# Designing a nanobody against a RelE/ParE family toxin

The target is a type II toxin-antitoxin system RelE/ParE family toxin from Bacillota.

Target sequence: MKFQIELTERADRDLRNIFLYIALDLGSSKNAEKQVNRLWTAIHSLNELPERYRRYEKEPWYSRGIRIFPIDNYVALYIPYTEEQIVRIVMIMYSGRDISEQLNMV

Starting nanobody, numbered sequentially rather than by an antibody scheme: QVQLVESGGGLVQAEGSLRLSCLVSGDLFSIALLGWYRQAPGKQREFVARINHRDSTKYADSVRGRFTISKDNSKKTLYLQMGSLQPEDTAVYYCRLMDLGDYWGQGTQVTVSS

Computed backbone of the complex, before any changes:
């Protein structure tokens, strides 16, 4: 029933870069901490019912099982591996970014 | 293209030890989720062990304490040290790399005899 959440190295970097942007460029370490804590809590909620969010409709990502989880002004892209009971968090980005473009960059 | 090549399988007596290696081509080795799986004749493939980019490990209950997964980023090689081997460990062992793609090696046979 409960899935283990596994962040990729890219997702780890994304959280760190979101923190640094808010803390340094926007000048608020307090808001950076709040946002990253919010994102962390949200992605770990995928430990239950991880197939509840829609799949990304473009190939090859649809066939690979990429799903989109909106969180505030961000999206978390993730893949549930149901047999292994893990959820891989692939990346976390501003919701306005082109998902296909970002996935092709990896 | 990512390619995974297992080696180190063979015939070993019960209570013996064996070390499997998986050489990975390409740039994803240090950042991917890496694992070992096995499939015995007539059975479903099962999870054995995995290691992530932070070197955090997970093991199947059936191998905990007997098997150790490790990796060497400089050699792009994933290892499985298998100790206290029993006939039930007989299987084809596969390495797996999980990133945006999902890649498997061709497998290496491990046979444990009494």
């Amino acid at each position: 029933m409960k899935f283990q959440i596994e962040l990729t190295e890219r997702a780890d970097r994304d959280l760190r870069n979101i923190f640094l942007y808010i803390a340094l460029d926007l000048g608020s370490s307090k808001n950076a901490e709040k946002q990253v804590n919010r994102l962390w809590t949200a992605i770990h909620s995928l430990n239950e019912l991880p197939e509840r969010y829609r799949r990304y409709e473009k190939e090859p990502w649809y066939s690979r099982g990429i799903r989109i989880f909106p969180i505030d002004n961000y999206v978390a892209l993730y893949i549930p591996y149901t047999e292994e009971q893990i959820v891989r968090i692939v990346m976390i980005m501003y919701s306005g970014r082109d998902i296909s473009e970002q996935l092709n960059m990896v | 293209q990512v390619q995974l090549v297992e080696s180190g399988g063979g015939l070993v007596q019960a209570e013996g030890s064996l070390r499997l290696s998986c050489l990975v081509s390409g740039d994803l080795f240090s950042i991917a989720l890496l694992g070992w799986y096995r499939q015995a004749p007539g059975k479903q493939r099962e999870f054995v062990a995995r290691i992530n980019h932070r070197d955090s490990t997970k093991y199947a209950d059936s191998v905990r304490g007997r098997f150790t997964i490790s990796k060497d980023n400089s050699k792009k090689t994933l290892y499985l040290q298998m100790g206290s081997l029993q006939p039930e460990d007989t299987a084809v062992y596969y390495c797996r790399l999980m990133d945006l793609g999902d890649y498997w090696g061709q497998g290496t046979q491990v046979t444990v005899s009494s």

All structures and binding outcomes here are computed by a structure prediction model, not measured.

## The CDR loops and the target surface

What does I31Y/R54N/L100G, a change in each CDR of the nanobody, do? Predicted binding is weaker. In the starting design, binder I31 rests against target E9, binder R54 forms a salt bridge with target D12, and binder L100 sits among the target's hydrophobic W61, V90, L103 and V106. The variant cannot be placed reliably, so its contacts are unknown and no single change can be blamed. The starting design remains the parent sequence, the best so far and the basis for the next trial.

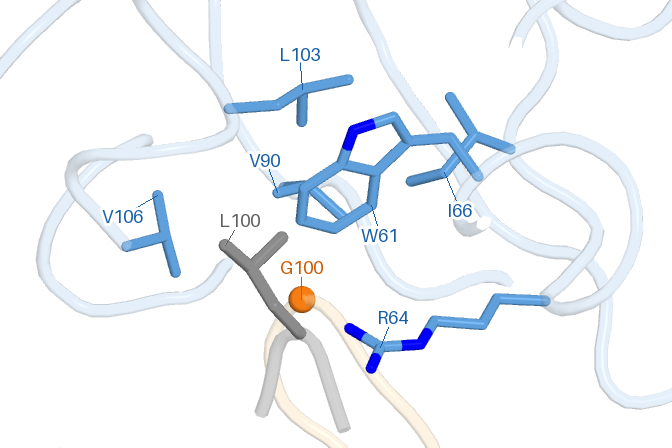
L100G near target W61, V90, L103 and V106, with the old side chain gray, the new one orange and target residues blue. Here and below, any dashes link polar atoms that lie close in one sampled model; only those that persist from model to model count as bonds in the text.

How does R54E/K58S in CDR2 fare? The calculation disfavors it, and the parent sequence stays. Binder K58 only grazes target Q4, whereas binder R54 pairs with target D12. The variant has no dependable pose, but replacing a positive charge with a negative one beside an aspartate plausibly turns attraction into repulsion.

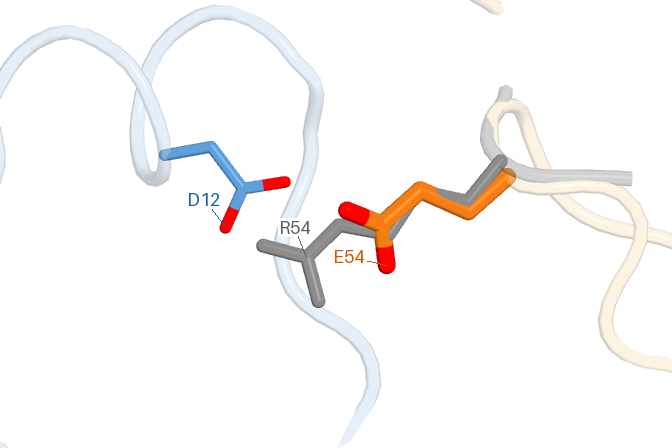
R54E beside target D12.

What follows from I31T/H53W, in CDR1 and CDR2? The pair is predicted to be advantageous and enters the parent sequence. Binder H53 lies against target T8 and E9 and hydrogen bonds to D12. The larger tryptophan covers these same residues and hydrogen bonds to the backbone of target L7. Binder position 31 trades its contact with target E9 for a backbone hydrogen bond to R88.

Elsewhere, binder Y37 and D99 gain hydrogen bonds to target E84 and Y81, respectively, while binder R50 loses its salt bridge to target E6. The broad indole ring may suit this surface, though neither change is tested alone.

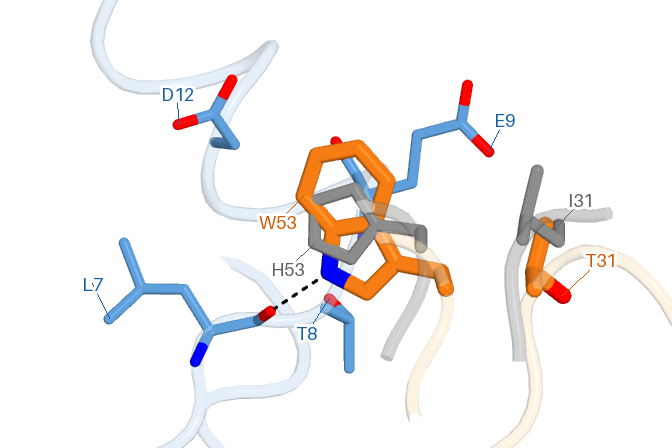
H53W and I31T with target L7, T8, E9 and D12.

## CDR3 and its surroundings

What happens with M98R alone, in CDR3? Predicted binding is stronger, and the change is carried forward. Methionine lies against target Y81; arginine keeps that contact and adds a salt bridge to target E84. Binder F47 and R50 also engage target E84, and the backbone hydrogen bond of binder D99 moves from target Y81 to R88. Arginine probably fits because its long stem can pack like methionine while its charged tip reaches the acid.

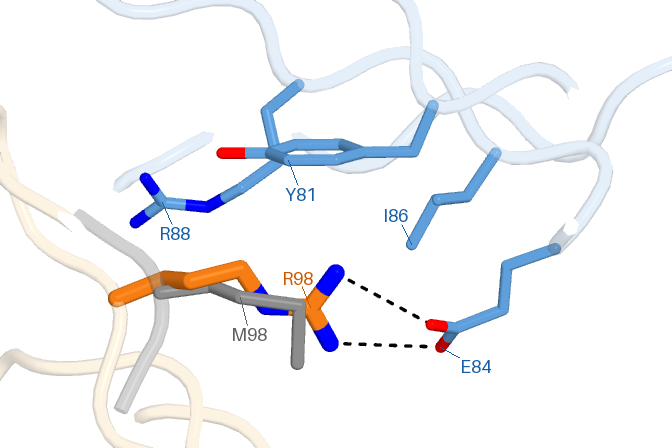
M98R among target Y81, E84, I86 and R88.

Where does L33S/L100M lead? It is predicted to be very damaging and is dropped. Binder L33 leans on target R88, which serine hardly reaches. At binder position 100, methionine retains target W61, V90 and V106 and adds a backbone hydrogen bond to R64, but loses L103. Binder R50 also shifts from target Q4 and E84 to E6. Poorer packing at either changed site could be responsible.

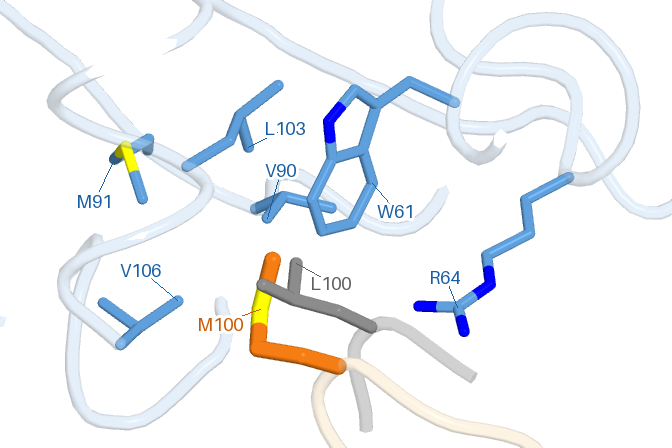
L100M with target W61, R64, V90, L103 and V106.

How does the calculation treat T31S/K58N/G101A? It favors the combination, which joins the parent sequence. Binder T31 by now only skims target E9, as does serine. Binder N58 makes a hydrogen bond to target Q4, which lysine merely brushed, and binder A101 settles against target R64, which glycine scarcely met. The new amide and methyl group are both plausible contributors, but their effects cannot be separated.

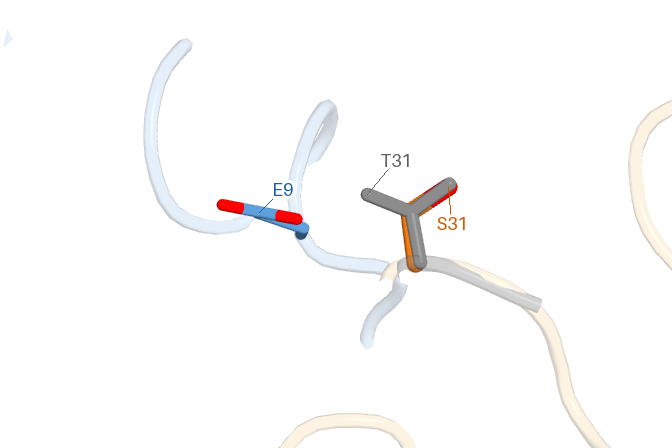
T31S beside target E9.

What is the effect of L33Q/L100N/D102T? The predicted effect is strongly negative, so none is kept. In the parent sequence, binder L33 contacts target R88, binder L100 occupies the hydrophobic patch, and binder D102 is only marginally near target Y81. No trustworthy pose emerges. Exchanging leucines for polar amides may remove useful packing, since amides are costly to bury without hydrogen bond partners.

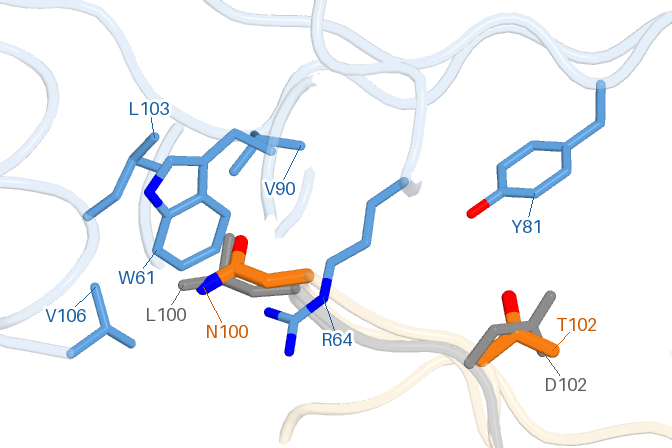
L100N and D102T, laid onto the parent sequence's pose, with target W61, Y81, V90, L103 and V106.

## The target's acidic residues and hydrophobic patch

What does R54Y do by itself? Predicted binding is much weaker, and arginine stays. Tyrosine cannot reproduce the salt bridge from binder R54 to target D12, and the model finds no convincing placement for the variant. This isolated change shows that position 54 matters to the prediction. The lost charge is a likely reason, and the rigid ring may add to the cost.

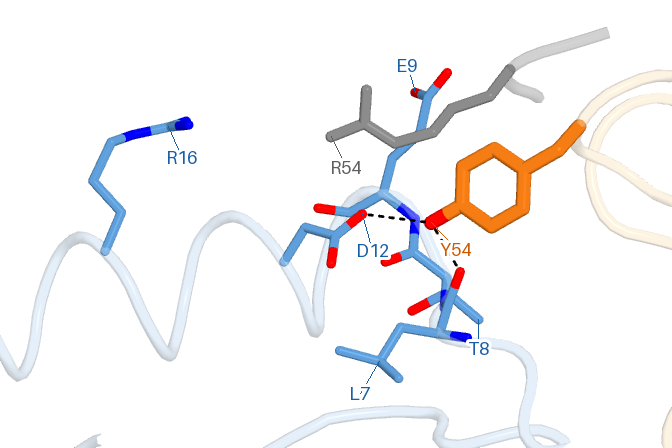
R54Y near target L7, T8, E9, D12 and R16.

How does N58L/R96T compare with the parent sequence? It is heavily disfavored and set aside. Binder position 58 exchanges its hydrogen bond to target Q4 for nonpolar contact with I86. Binder R96 forms a salt bridge with target E84, whereas the short threonine finds no lasting partner. Binder R50 again leaves target Q4 and E84 for E6. The added packing apparently cannot repay the lost polar contacts.

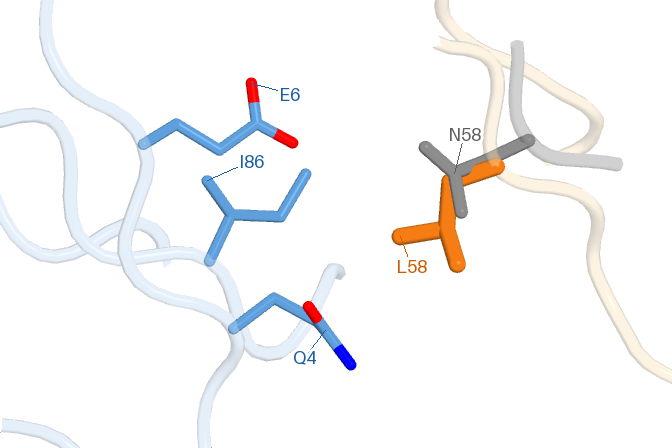
N58L with target Q4, E6 and I86.

What comes of L33P/R50T/D99N? The set is predicted to be highly damaging and is not retained. Binder R50 hydrogen bonds to target Q4, pairs with E84 and lies along I86, while binder L33 and D99 both meet target R88. The new contacts are too uncertain to read. Threonine lacks arginine's reach and charge, and proline may distort the backbone, so there is more than one possible cause.

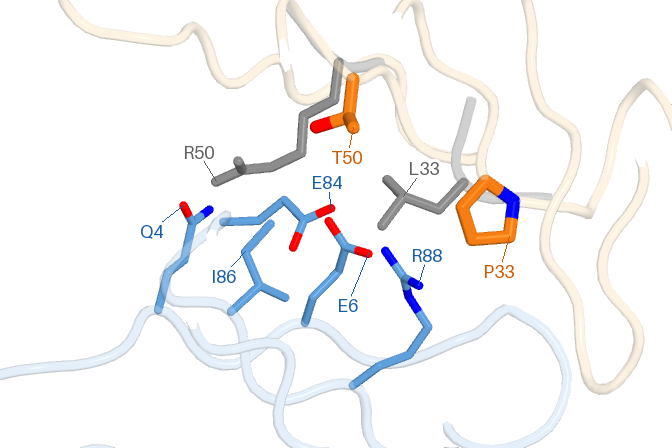
R50T and L33P with target Q4, E6, E84, I86 and R88.

What if the only change is L100S? The predicted effect is negative, and leucine remains. Leucine nestles among target W61, V90, L103 and V106, whereas serine makes only glancing contact with target R64 and V106. A small polar side chain probably leaves this hydrophobic patch uncovered, giving up the benefit of shielding it from water.

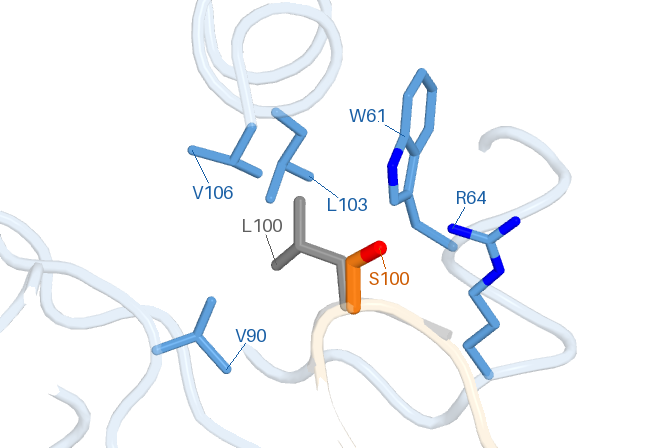
L100S with target W61, R64, V90, L103 and V106.

How is R50G/L100M/D102L received? The calculation strongly disfavors it, leaving the parent sequence in place. Glycine removes the binder side chain that spans target Q4, E84 and I86, methionine alters the shape offered to the hydrophobic patch, and leucine replaces an aspartate that hardly meets target Y81. Without a reliable pose, the loss of binder R50 is only a reasonable suspect.

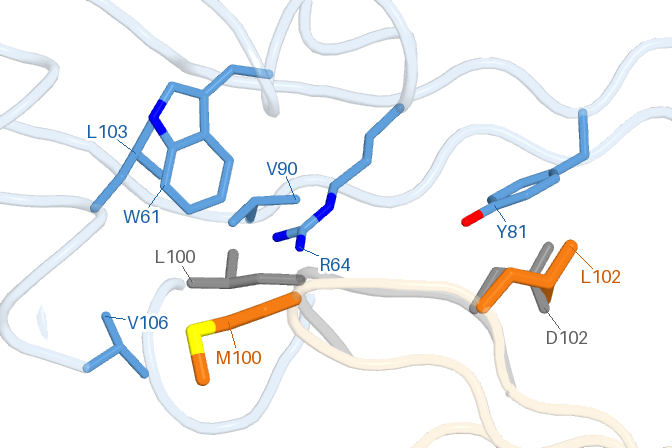
L100M and D102L, overlaid on the parent sequence's pose, with target W61, Y81, V90, L103 and V106.

What about R50Y/R96F/L100S? Predicted binding is far weaker, and the changes are discarded. Binder R50 and R96 both form salt bridges with target E84, which neutral aromatic rings cannot do. The variant's placement is unresolved. Since L100S alone costs less, the arginine replacements probably add to the penalty of uncovering the hydrophobic patch.

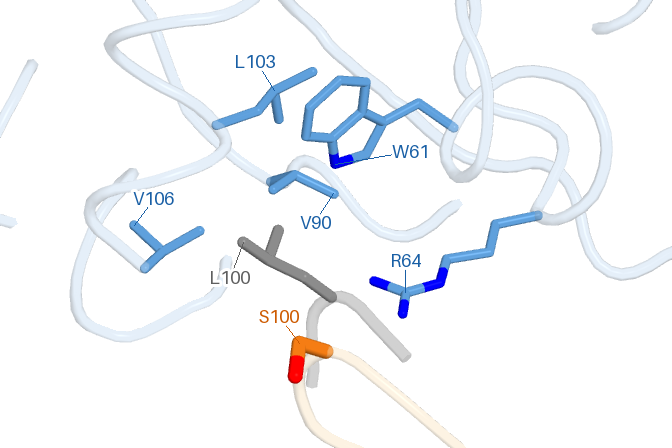
L100S shown against target W61, R64, V90, L103 and V106.

Which way does R54Y/D99L/D102Y move the prediction? The predicted effect is sharply negative, and the parent sequence holds. The changes fall on the salt bridge to target D12, a backbone hydrogen bond to target R88 and a faint contact with target Y81. The model cannot settle on a pose. R54Y already causes a large drop alone, so this trial says little about the binder's aspartates.

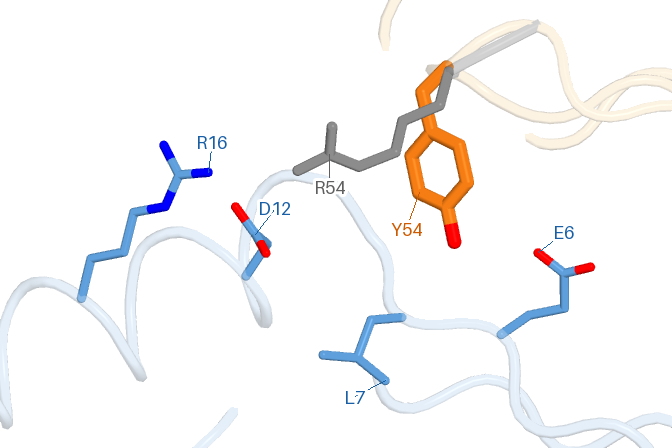
R54Y, placed on the parent sequence's pose, near target E6, L7, D12 and R16.

How does the single change R50S turn out? It is predicted to be severely damaging, so arginine is retained. Serine loses the hydrogen bond to target Q4 and the salt bridge to E84, and only brushes I86. Farther away, binder D99 and A101 lose their contacts with target R88 and R64. New contacts from binder S31, L33 and F47 to target R88, Y81 and E83, respectively, do not compensate. The long arginine may help set the orientation of the whole nanobody.

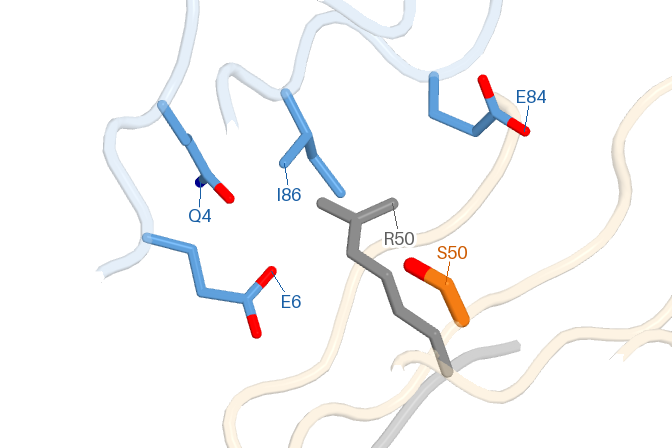
R50S with target Q4, E6, E84 and I86.

## CDR2 and CDR3 across the target's strands and helices

What results from R54H/R96H/A101Y? The calculation disfavors it by a wide margin, and nothing carries forward. Histidine is shorter than arginine and mostly uncharged at neutral pH, so it is probably a poor substitute in the salt bridges to target D12 and E84. Tyrosine also adds bulk where binder A101 meets target R64, but the pose is too uncertain to show whether it crowds the site.

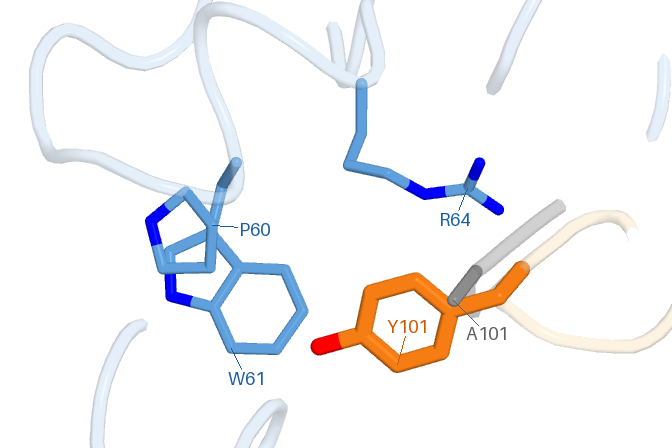
A101Y near target P60, W61 and R64.

What does S31G/R50P/N52G bring? Much weaker predicted binding, so the parent sequence is unchanged. Binder P50 touches target E84 and I86 but lacks arginine's polar bonds, and binder G52 gives up asparagine's hydrogen bond to target E6. Binder G31 gains a backbone hydrogen bond to target R88, yet binder W53 and D99 lose their hydrogen bonds and binder A101 leaves target R64. The rearrangement resembles that of R50S, suggesting a shared cause.

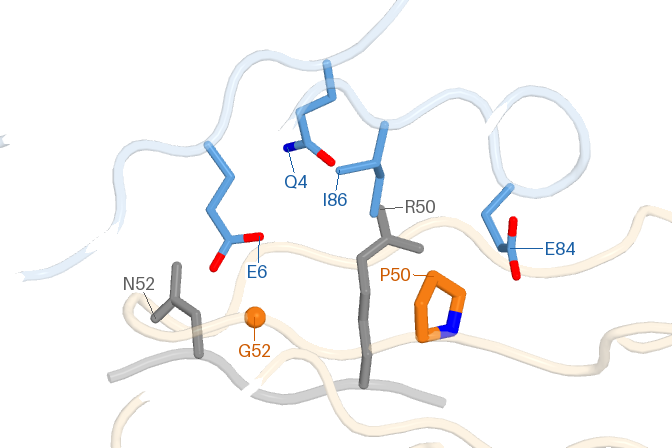
R50P and N52G with target Q4, E6, E84 and I86.

How does L33D/R98Y perform? Its predicted effect is negative, and it is not adopted. Binder D33 keeps contact with target R88 and adds a salt bridge to it, but also sits near the like charge of target E6. Binder Y98 lies against target Y81 and R88, with a hydrogen bond to E84 in place of arginine's salt bridge. Binder Y37 loses its packing against target E84, and binder R50 turns from target Q4 and E84 to E6. Repulsion and a looser hold on target E84 may outweigh the new charge pair.

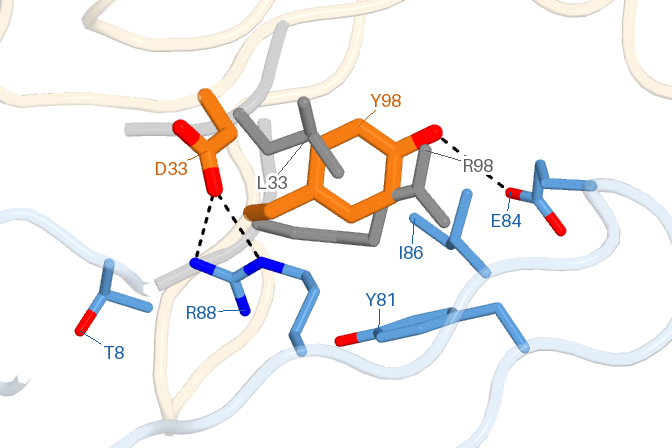
R98Y and L33D with target T8, Y81, E84, I86 and R88.

What is predicted for W53I/R54Y/R98Y? Binding is predicted to be far weaker, and the parent sequence stands. The changes remove the indole that covers target T8, E9 and D12, along with the arginines that pair with target D12 and E84. No credible pose shows what replaces them. With R54Y present, the cost of the other changes cannot be judged.

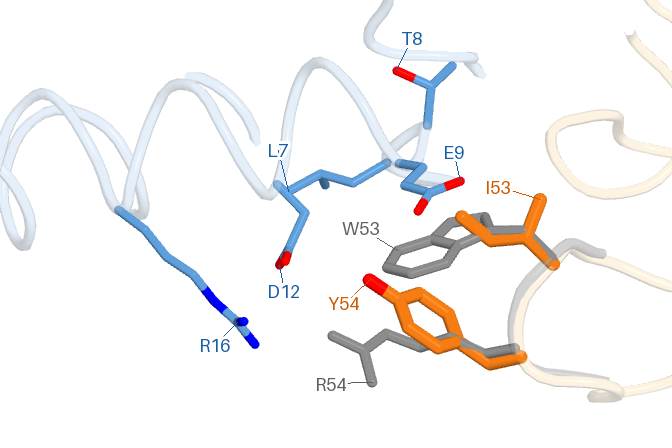
W53I and R54Y, superimposed on the parent sequence's pose, with target L7, T8, E9, D12 and R16.

## The whole interface

The best design overall is: QVQLVESGGGLVQAEGSLRLSCLVSGDLFSSALLGWYRQAPGKQREFVARINWRDSTNYADSVRGRFTISKDNSKKTLYLQMGSLQPEDTAVYYCRLRDLADYWGQGTQVTVSS

It differs from the start by I31S/H53W/K58N/M98R/G101A. Its predicted binding is much stronger, although the modelled interface is only moderately certain.

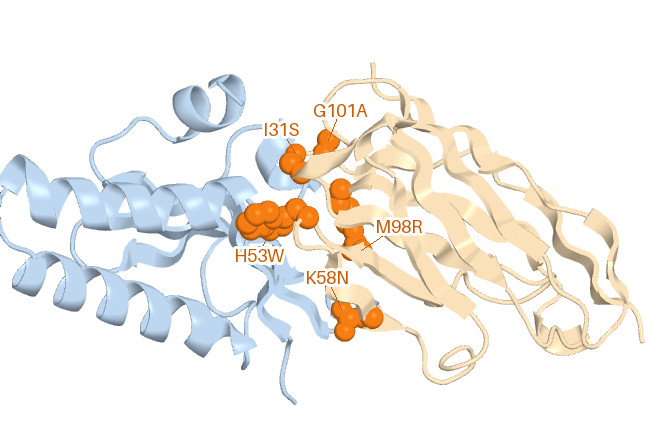
The final complex, with the target pale blue, the binder pale orange and side chains that differ from the start as orange spheres.

The predictions favor long, positively charged binder side chains facing the target's acids. Binder R54 pairs with target D12, while binder R50, R96 and R98 gather around target E84, supported by the framework aromatics Y37 and F47. They also favor a hydrophobic side chain, leucine among those tried, at binder position 100 against target W61, V90, L103 and V106. The evidence is clearest for binder positions 50, 54, 98 and 100, each changed alone.

Combined changes lend less direct support to binder L33 against target R88, the broad ring of binder W53 over target T8, E9 and D12, the amides of binder N52 and N58 at target E6 and Q4, and a small binder A101 beside target R64. The predictions argue against shortening, neutralizing or reversing the charge of the interface arginines, offering small or polar residues to the hydrophobic patch and, more tentatively, placing an acid near target E6.